Designing a helical minibinder against a Pol polyprotein from Plakobranchus ocellatus

This site asks a binder to handle charge and grease at close quarters. On the target, a Pol polyprotein from Plakobranchus ocellatus (possibly just one domain of it), helices present arginines, lysines and glutamates beside aromatic rings, with a polar loop nearby. Covering the rings means finding something acceptable to put next to the charges. Every structure and binding effect here comes from computation, with nothing measured.

Target sequence: MSDLPQKPWSKLSADFGHLLDGTYLLVVTDEYSRYVVVDTIKSTSARAVIPRFDKIFAEFGIPDELKTDNGPPFNGIDFKTYLEHMGIKHRKITRWPQANAETERFMRTIKKTIKAAQVEHKNWKQEMFKFLRAYRTTKHSSTGLAPANVLFNRVEHYNPI

Starting binder, 63 residues: MTEEEQIDRLIEKALDLMEEYADSPDPIDKVTEAIRRIAPGISDEDIRDIIALATAVYNVKNS

The two are predicted to dock like this:
Amino acid sequence: MSDLPQKPWSKLSADFGHLLDGTYLLVVTDEYSRYVVVDTIKSTSARAVIPRFDKIFAEFGIPDELKTDNGPPFNGIDFKTYLEHMGIKHRKITRWPQANAETERFMRTIKKTIKAAQVEHKNWKQEMFKFLRAYRTTKHSSTGLAPANVLFNRVEHYNPI
Amino acid sequence: MTEEEQIDRLIEKALDLMEEYADSPDPIDKVTEAIRRIAPGISDEDIRDIIALATAVYNVKNS
């Protein structure tokens, strides 16, 4: 139960998807704006993953909370220590299916897009970035705003003058 | 069928409807309403996810 107002880049979700060639997709989603950051990585060890979160947080800022499953590296002491050092509350996903549904839906859809590109012998990374640009700039029918626009509105309030 | 399998089917259906309504004046609104009729108990948050994901797929295919 949170008494704080919803705001951009405060509550994030992260998950890994597995590609056919053994590459992992790291998907980090802002729960408020639905803005997504995707990175490709060859390992899910804490040593490999923590620097990717460092880069994301350098670019977008440090969130209040990060929601993950209980799989590696999220269940390990190095990742726990990292989040504590950053002042990030770690929310582990319960077994209820709805706890991470939005990130899982995004993951299934982007993986399908990547697989189609591979079958068609296209550059799958270029197709992945096309999908990301389209998703980030697609207006939501309920708000009239795209994920990228919602994320930037938070920054505008921070600099009123 | 699980709830998430139904969501994936609705994403595919929304994509088909976007292709059907592409030349209509408010295609996203028409697709949204059609999905509500197909799945009348669906939450607003689930519809938001379905439409956003299907729109992104549609725009990749048609750009």
């Amino acid at each position: 139960m949170s008494d704080l107002p919803q705001k951009p880049w405060s509550k994030l979700s992260a998950d890994f998807g597995h590609l056919l060639d053994g590459t992992y997709l790291l998907v980090v989603t802002d729960e408020y704006s639905r803005y997504v950051v995707v990175d490709t990585i060859k390992s899910t060890s804490a040593r490999a993953v923590i620097p990717r979160f460092d880069k994301i947080f350098a670019e977008f800022g440090i969130p209040d909370e990060l929601k993950t499953d209980n799989g590696p590296p999220f269940n390990g002491i190095d990742f726990k220590t990292y989040l504590e050092h950053m002042g990030i509350k770690h929310r582990k996903i319960t077994r209820w299916p709805q706890a991470n549904a939005e990130t899982e839906r995004f993951m299934r859809t982007i993986k399908k897009t990547i697989k189609a590109a591979q079958v068609e012998h296209k550059n799958w990374k270029q197709e992945m970035f096309k999908f990301l640009r389209a998703y980030r700039t697609t207006k939501h029918s309920s708000t009239g705003l795209a994920p990228a626009n919602v994320l930037f509105n938070r920054v505008e309030h921070y600099n009123p003058i | 069928m699980t709830e998430e399998e139904q969501i994936d089917r609705l994403i595919e259906k929304a994509l088909d409807l976007m292709e059907e309504y592409a030349d209509s004046p408010d295609p996203i609104d028409k697709v949204t309403e059609a999905i509500r009729r197909i799945a009348p108990g669906i939450s607003d948050e689930d519809i938001r996810d379905i439409i956003a994901l299907a729109t992104a797929v549609y725009n990749v295919k048609n750009s």

At the start, the binder's first helix offers acidic side chains to the target's Arg105, Arg108 and Lys112. Its third helix runs from the target's Glu102 and His140 across Phe106, Tyr135 and Phe131. Each trial makes a pair of swaps in the best design so far and is judged against it.

The first trial puts glutamine in place of Asp46 and phenylalanine in place of Val57, and scores far below the starting design. No reliable pose emerges. Asp46 forms a salt bridge with the target's Arg105, and Val57 rests on its Phe131, so lost charge pairing or a crowded ring could be responsible.

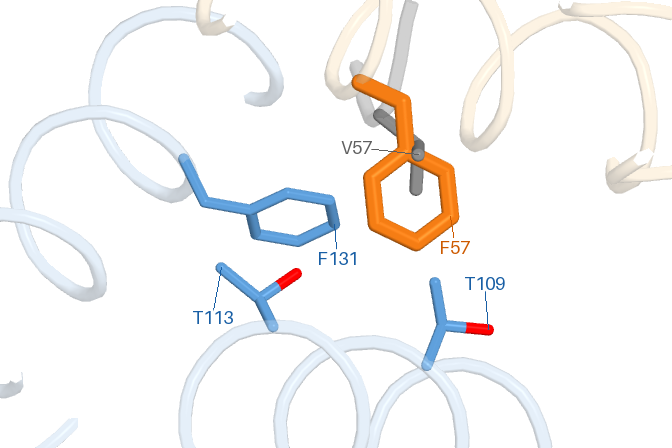
Phenylalanine in place of Val57 near the target's Thr109, Thr113 and Phe131, with the old side chain gray, the new one orange and target residues blue. These views use one predicted model apiece and draw its polar contacts as dashes; the description keeps to bonds found in a majority of the models.

Aspartate in place of Glu12, with arginine in place of Leu53, ranks far worse and cannot be placed with confidence. Aspartate has less reach toward the target's Lys112, the partner of Glu12. Leu53 nestles among the target's Arg105, Phe106, Thr109 and Tyr135, probably a costly place to bury a positive charge.

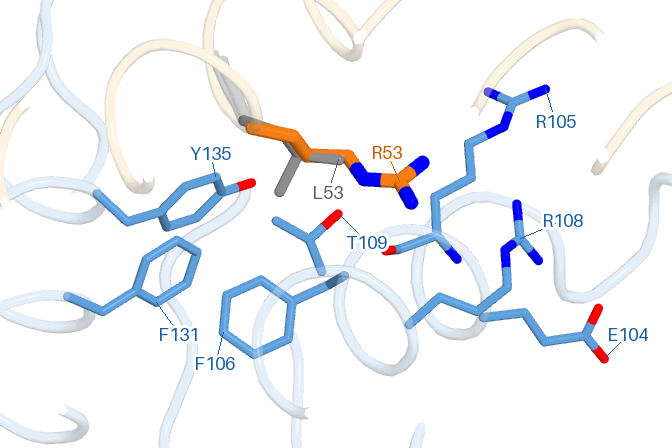
Arginine in place of Leu53, overlaid on the earlier pose, near the target's Arg105, Phe106, Thr109 and Tyr135.

With lysine in place of Glu45 and tyrosine in place of Arg48, the design scores far above the start, and both swaps are kept. Position 45, on the third helix, goes from a like-charge encounter with the target's Glu102 to a salt bridge. Arg48 lies against the target's Arg34 and His140, whereas tyrosine lies along Lys139 and His140 and hydrogen bonds to the Thr138 backbone. Each swap plausibly relieves a repulsion, though their shares cannot be separated.

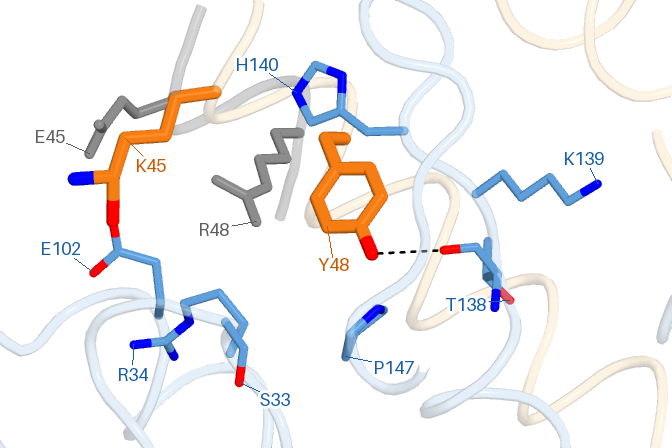
Lysine in place of Glu45 and tyrosine in place of Arg48, with the target's Arg34, Glu102, Thr138 and His140.

Methionine in place of Leu53 and threonine in place of Val60 are expected to hurt a great deal. Methionine keeps the target's Phe106, Thr109 and Tyr135 but leaves Arg105. Threonine, near the binder's C-terminus, holds the target's Lys130 and Phe131 but gives up valine's contacts with Thr113 and Glu127. The binder's Tyr48 also loses its hydrogen bond, suggesting that modest changes in shape spread along the helix.

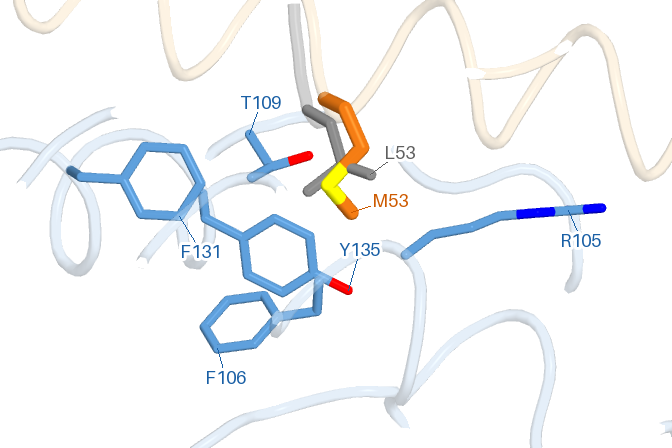
Methionine in place of Leu53 among the target's Arg105, Phe106, Thr109 and Tyr135.

Next come asparagine in place of Ile11 and methionine in place of Ala52, which rank far worse. The pose shifts, and the binder's Glu4 loses its salt bridges to the target's Arg105 and Arg108. Position 52 trades the target's Thr138 for Phe131 while keeping Tyr135. Position 11 only grazes the target either way, so any harm there may come from disturbing the binder's own packing.

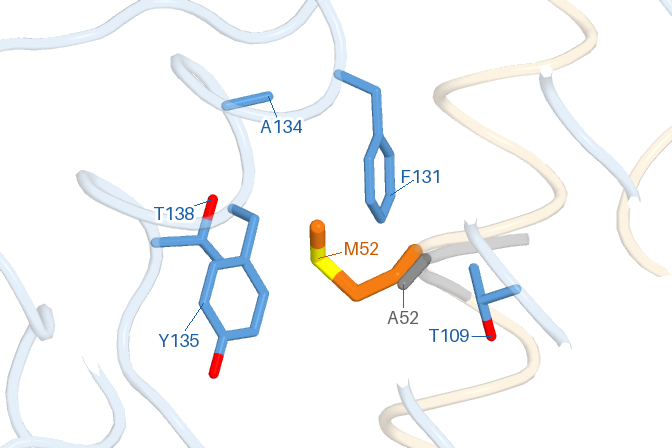
Methionine in place of Ala52 near the target's Phe131, Tyr135 and Thr138, with the old binder overlaid on the new pose.

Glutamine in place of Asp49, plus alanine in place of Val60, scores far below the best design so far, with no dependable pose. Asp49 is in a mixed position, attracted by the target's Arg105 but close to its acidic Glu102, and glutamine would remove both effects. Alanine would leave less side chain against the target's Phe131. This pair alone cannot assign the blame.

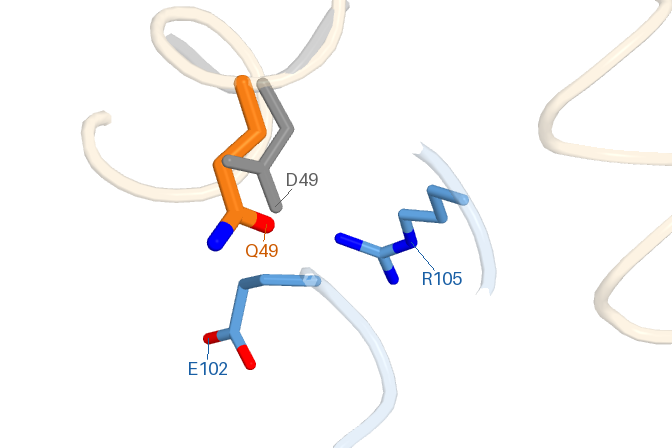
Glutamine in place of Asp49 beside the target's Glu102 and Arg105, overlaid on the earlier pose.

A design with lysine in place of Ala52 and leucine in place of Val60 ranks far worse, and its placement is uncertain. Lysine brings charge to a spot against the target's Tyr135 and Thr138. Leucine stays hydrophobic but may be the wrong shape for valine's niche.

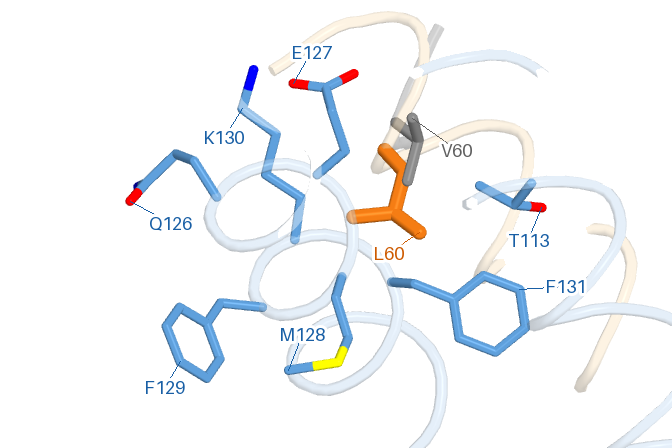
Leucine in place of Val60, overlaid on the earlier pose, near the target's Thr113, Glu127, Lys130 and Phe131.

On the first helix, glutamine in place of Glu4 and glutamate in place of Asp8 are expected to hurt badly. No convincing complex results. Glu4 pairs with the target's Arg105 and Arg108, and Asp8 with Arg108, so neutralizing one and lengthening the other may upset a shared charge network.

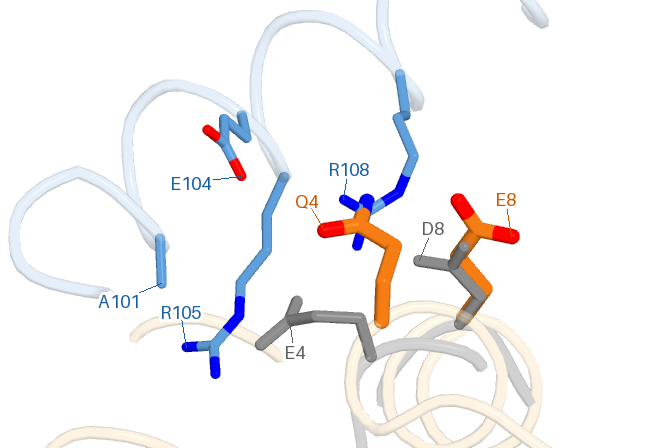
Glutamine in place of Glu4 and glutamate in place of Asp8, overlaid on the earlier pose by the target's Arg105 and Arg108.

Tyrosine in place of Thr55, together with histidine in place of Val60, scores far below the best design so far. Histidine gains hydrogen bonds to the target's Glu127 but leaves Thr113. Position 55 moves from the target's Pro160 and Ile161 to Thr138, and the binder's Asn59 loses its hydrogen bonds to Tyr158 and Pro160 in that same tail. The new polar contacts apparently do not cover the losses.

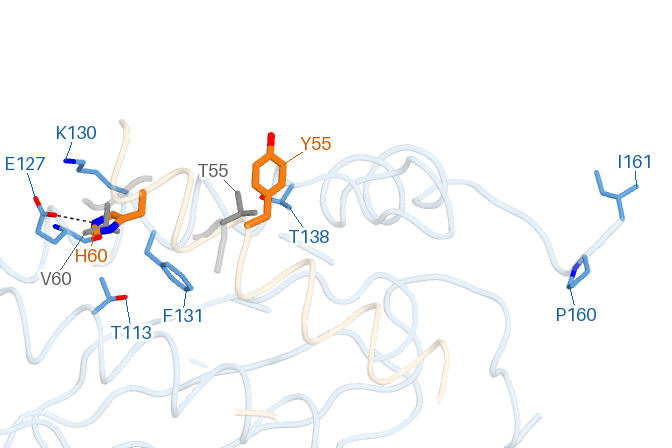
Tyrosine in place of Thr55 and histidine in place of Val60, with the target's Glu127, Phe131, Thr138, Pro160 and Ile161.

The trial with tyrosine in place of Ile28 and threonine in place of Tyr48 ranks worse. On the second helix, position 28 gives up packing against the target's Ile161 and merely brushes Lys139. Threonine hydrogen bonds to the target's Ser141 instead of the Thr138 backbone. The binder's Thr55 and Asn59 also lose contacts with the target's tail, which may contribute.

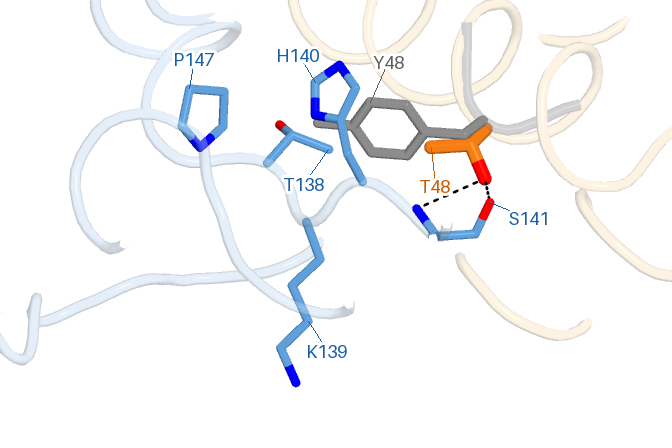
Threonine in place of Tyr48 beside the target's loop from Thr138 to Ser141.

Glutamate in place of Asp49 and alanine in place of Leu53 rank far worse, leaving the pose unresolved. Glutamate retains a negative charge near the target's Glu102, and alanine probably leaves a hollow against its Phe106 and Tyr135.

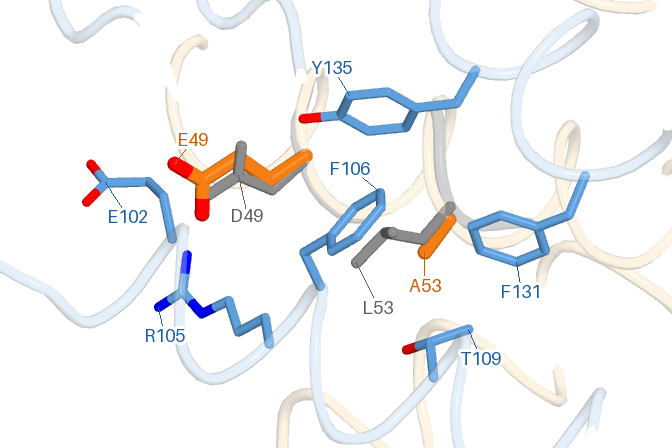
Glutamate in place of Asp49 and alanine in place of Leu53, overlaid on the earlier pose near the target's Glu102, Arg105, Phe106 and Tyr135.

Arginine in place of Glu4, with isoleucine in place of Thr55, is expected to hurt severely. There is no trustworthy pose, but arginine would face the target's Arg105 and Arg108 with a like charge. Isoleucine's effect near the target's Pro160 and Ile161 is unclear.

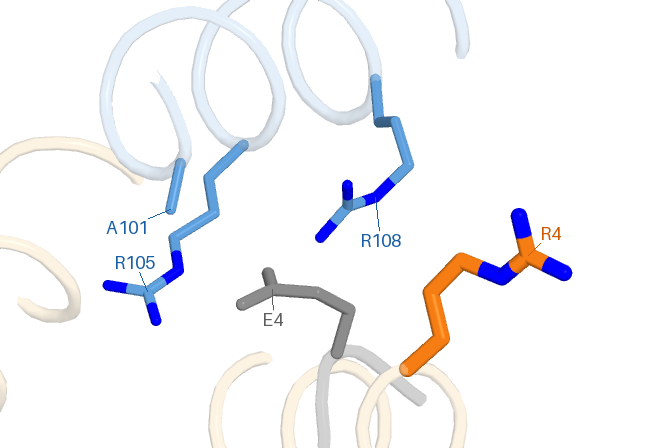
Arginine in place of Glu4, overlaid on the earlier pose, near the target's Arg105 and Arg108.

Histidine in place of Tyr48 and glutamine in place of Asp49 score above the best design so far, and both carry forward. Histidine keeps the hydrogen bond to the target's Thr138 backbone and the contact with His140. Glutamine gives up the salt bridge to the target's Arg105 but still lies against it, and replaces the repulsion from Glu102 with a hydrogen bond to that residue's backbone. This suggests that alanine at 60 was the trouble in the earlier Gln49 trial, although position 48 differs too.

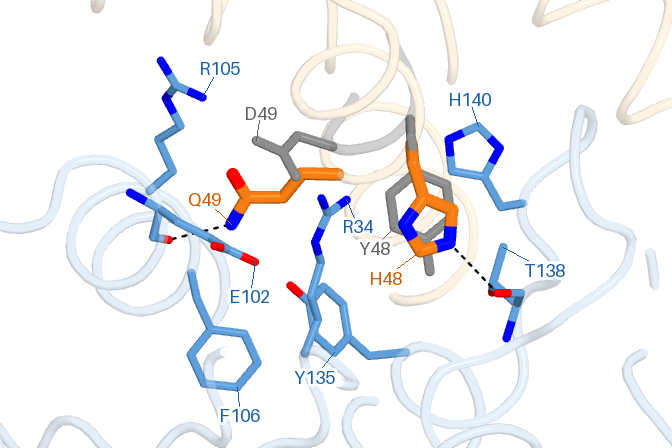
Histidine in place of Tyr48 and glutamine in place of Asp49, with the target's Glu102, Arg105, Thr138 and His140.

With lysine in place of Gln49 and glutamine in place of Tyr58, the design ranks far worse and finds no settled pose. Lysine might suit the target's Glu102 but would sit beside its Arg105. Position 58 also loses the ring that rests on the target's Ile161.

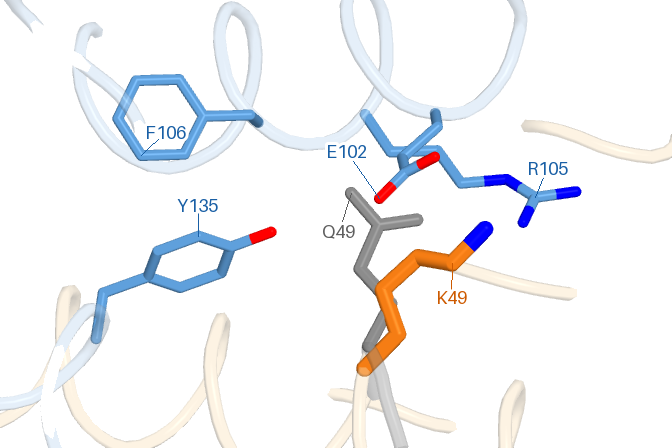
Lysine in place of Gln49, overlaid on the earlier pose, near the target's Glu102 and Arg105.

Methionine in place of Ala52 and glycine in place of Ala56 are expected to help, and both are adopted. Methionine keeps alanine's contacts with the target's Tyr135 and Thr138 and extends to Pro147. Glycine gives up packing on the target's Phe131 and Tyr135, only skimming the surface. Elsewhere, the binder's Thr32, Asp44 and Lys45 gain contacts with the target's Ser141, His140 and Arg34, respectively. Glycine may let the helix settle around the methionine, or the earlier Met52 design may have suffered from Asn11; neither idea is tested alone.

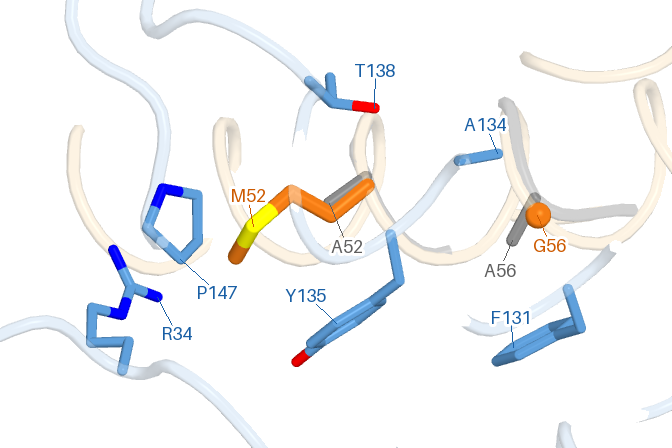
Methionine in place of Ala52 and glycine in place of Ala56, with the target's Phe131, Tyr135, Thr138 and Pro147.

Tyrosine in place of Glu3, paired with tyrosine in place of His48, scores far below the best design so far. Position 3 hardly reaches the target's Arg105 in either form. Tyr48 keeps the bond to the target's Thr138 backbone but exchanges the one to His140 for one to Leu145. The binder's Glu12 salt bridge and the recent Thr32 and Asp44 contacts disappear. Since Tyr48 served well earlier, its fit may depend on its neighbours, or the fault may lie at position 3.

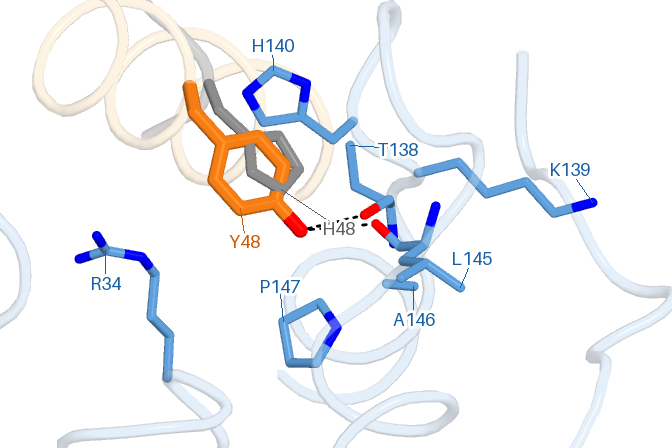
Tyrosine in place of His48 near the target's Thr138, His140 and Leu145.

Threonine in place of Asp8 and serine in place of Asn59 rank far worse, with no credible pose. Threonine cannot make the salt bridge to the target's Arg108. Serine may be too short to match asparagine, which bonds to the target's Lys130 backbone and touches Ala134.

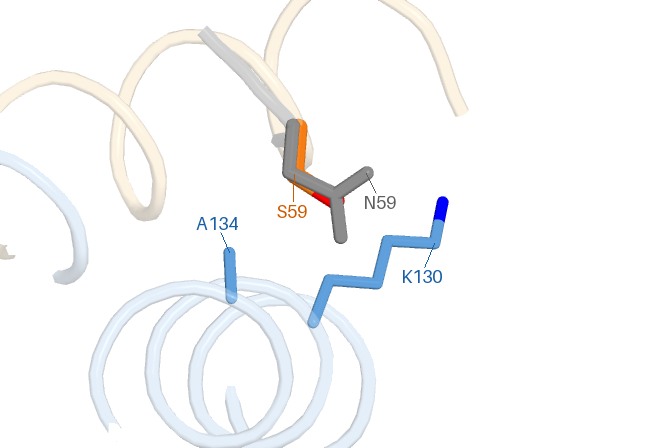
Serine in place of Asn59, overlaid on the earlier pose, beside the target's Lys130 and Ala134.

Glutamate in place of Ile51 and lysine in place of Val60 are expected to hurt greatly, and the model cannot dock this variant confidently. Ile51 scarcely meets the target's Thr138, so its contacts explain little. Lysine would put a long, charged chain where valine fits against the target's Lys130 and Phe131.

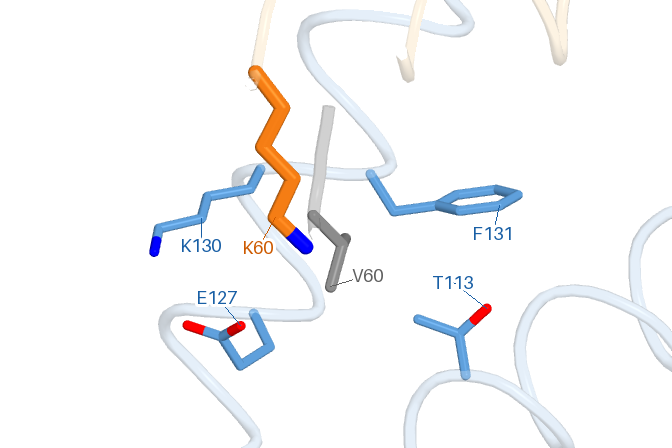
Lysine in place of Val60, overlaid on the earlier pose, near the target's Thr113, Glu127, Lys130 and Phe131.

The best design overall carries Lys45, His48, Gln49, Met52 and Gly56. It ranks far better than the start, and its interface is predicted with confidence.

Final binder: MTEEEQIDRLIEKALDLMEEYADSPDPIDKVTEAIRRIAPGISDKDIHQIIMLATGVYNVKNS

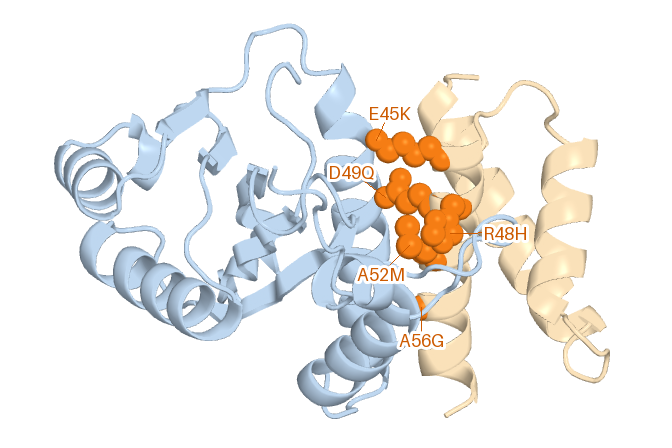
The whole final complex, with the target pale blue, the binder pale orange and side chains that differ from the start as orange spheres.

Because swaps always come in pairs, preferences at single positions remain inferences. The predictions favor acidic side chains at binder positions 4, 8, 12 and 46, facing the target's Arg105, Arg108 and Lys112. Near the target's Glu102, they favor lysine at 45 and a neutral amide at 49. Along the target's loop from Thr138 to His140, they favor a hydrogen-bonding ring at 48, with histidine in the best design.

For the hydrophobic surface, the predictions favor methionine at 52 accompanied by glycine at 56, leucine at 53 against the target's Phe106 and Tyr135, and valine at 60 against its Phe131, with Asn59 bonding to the target backbone alongside. Every design that alters Leu53 or Val60 ranks far worse, even with a similar side chain. The changes to avoid are reshaping those two, adding charge to the hydrophobic surface, stripping the acids that face the arginines and placing a positive charge beside the target's Arg105.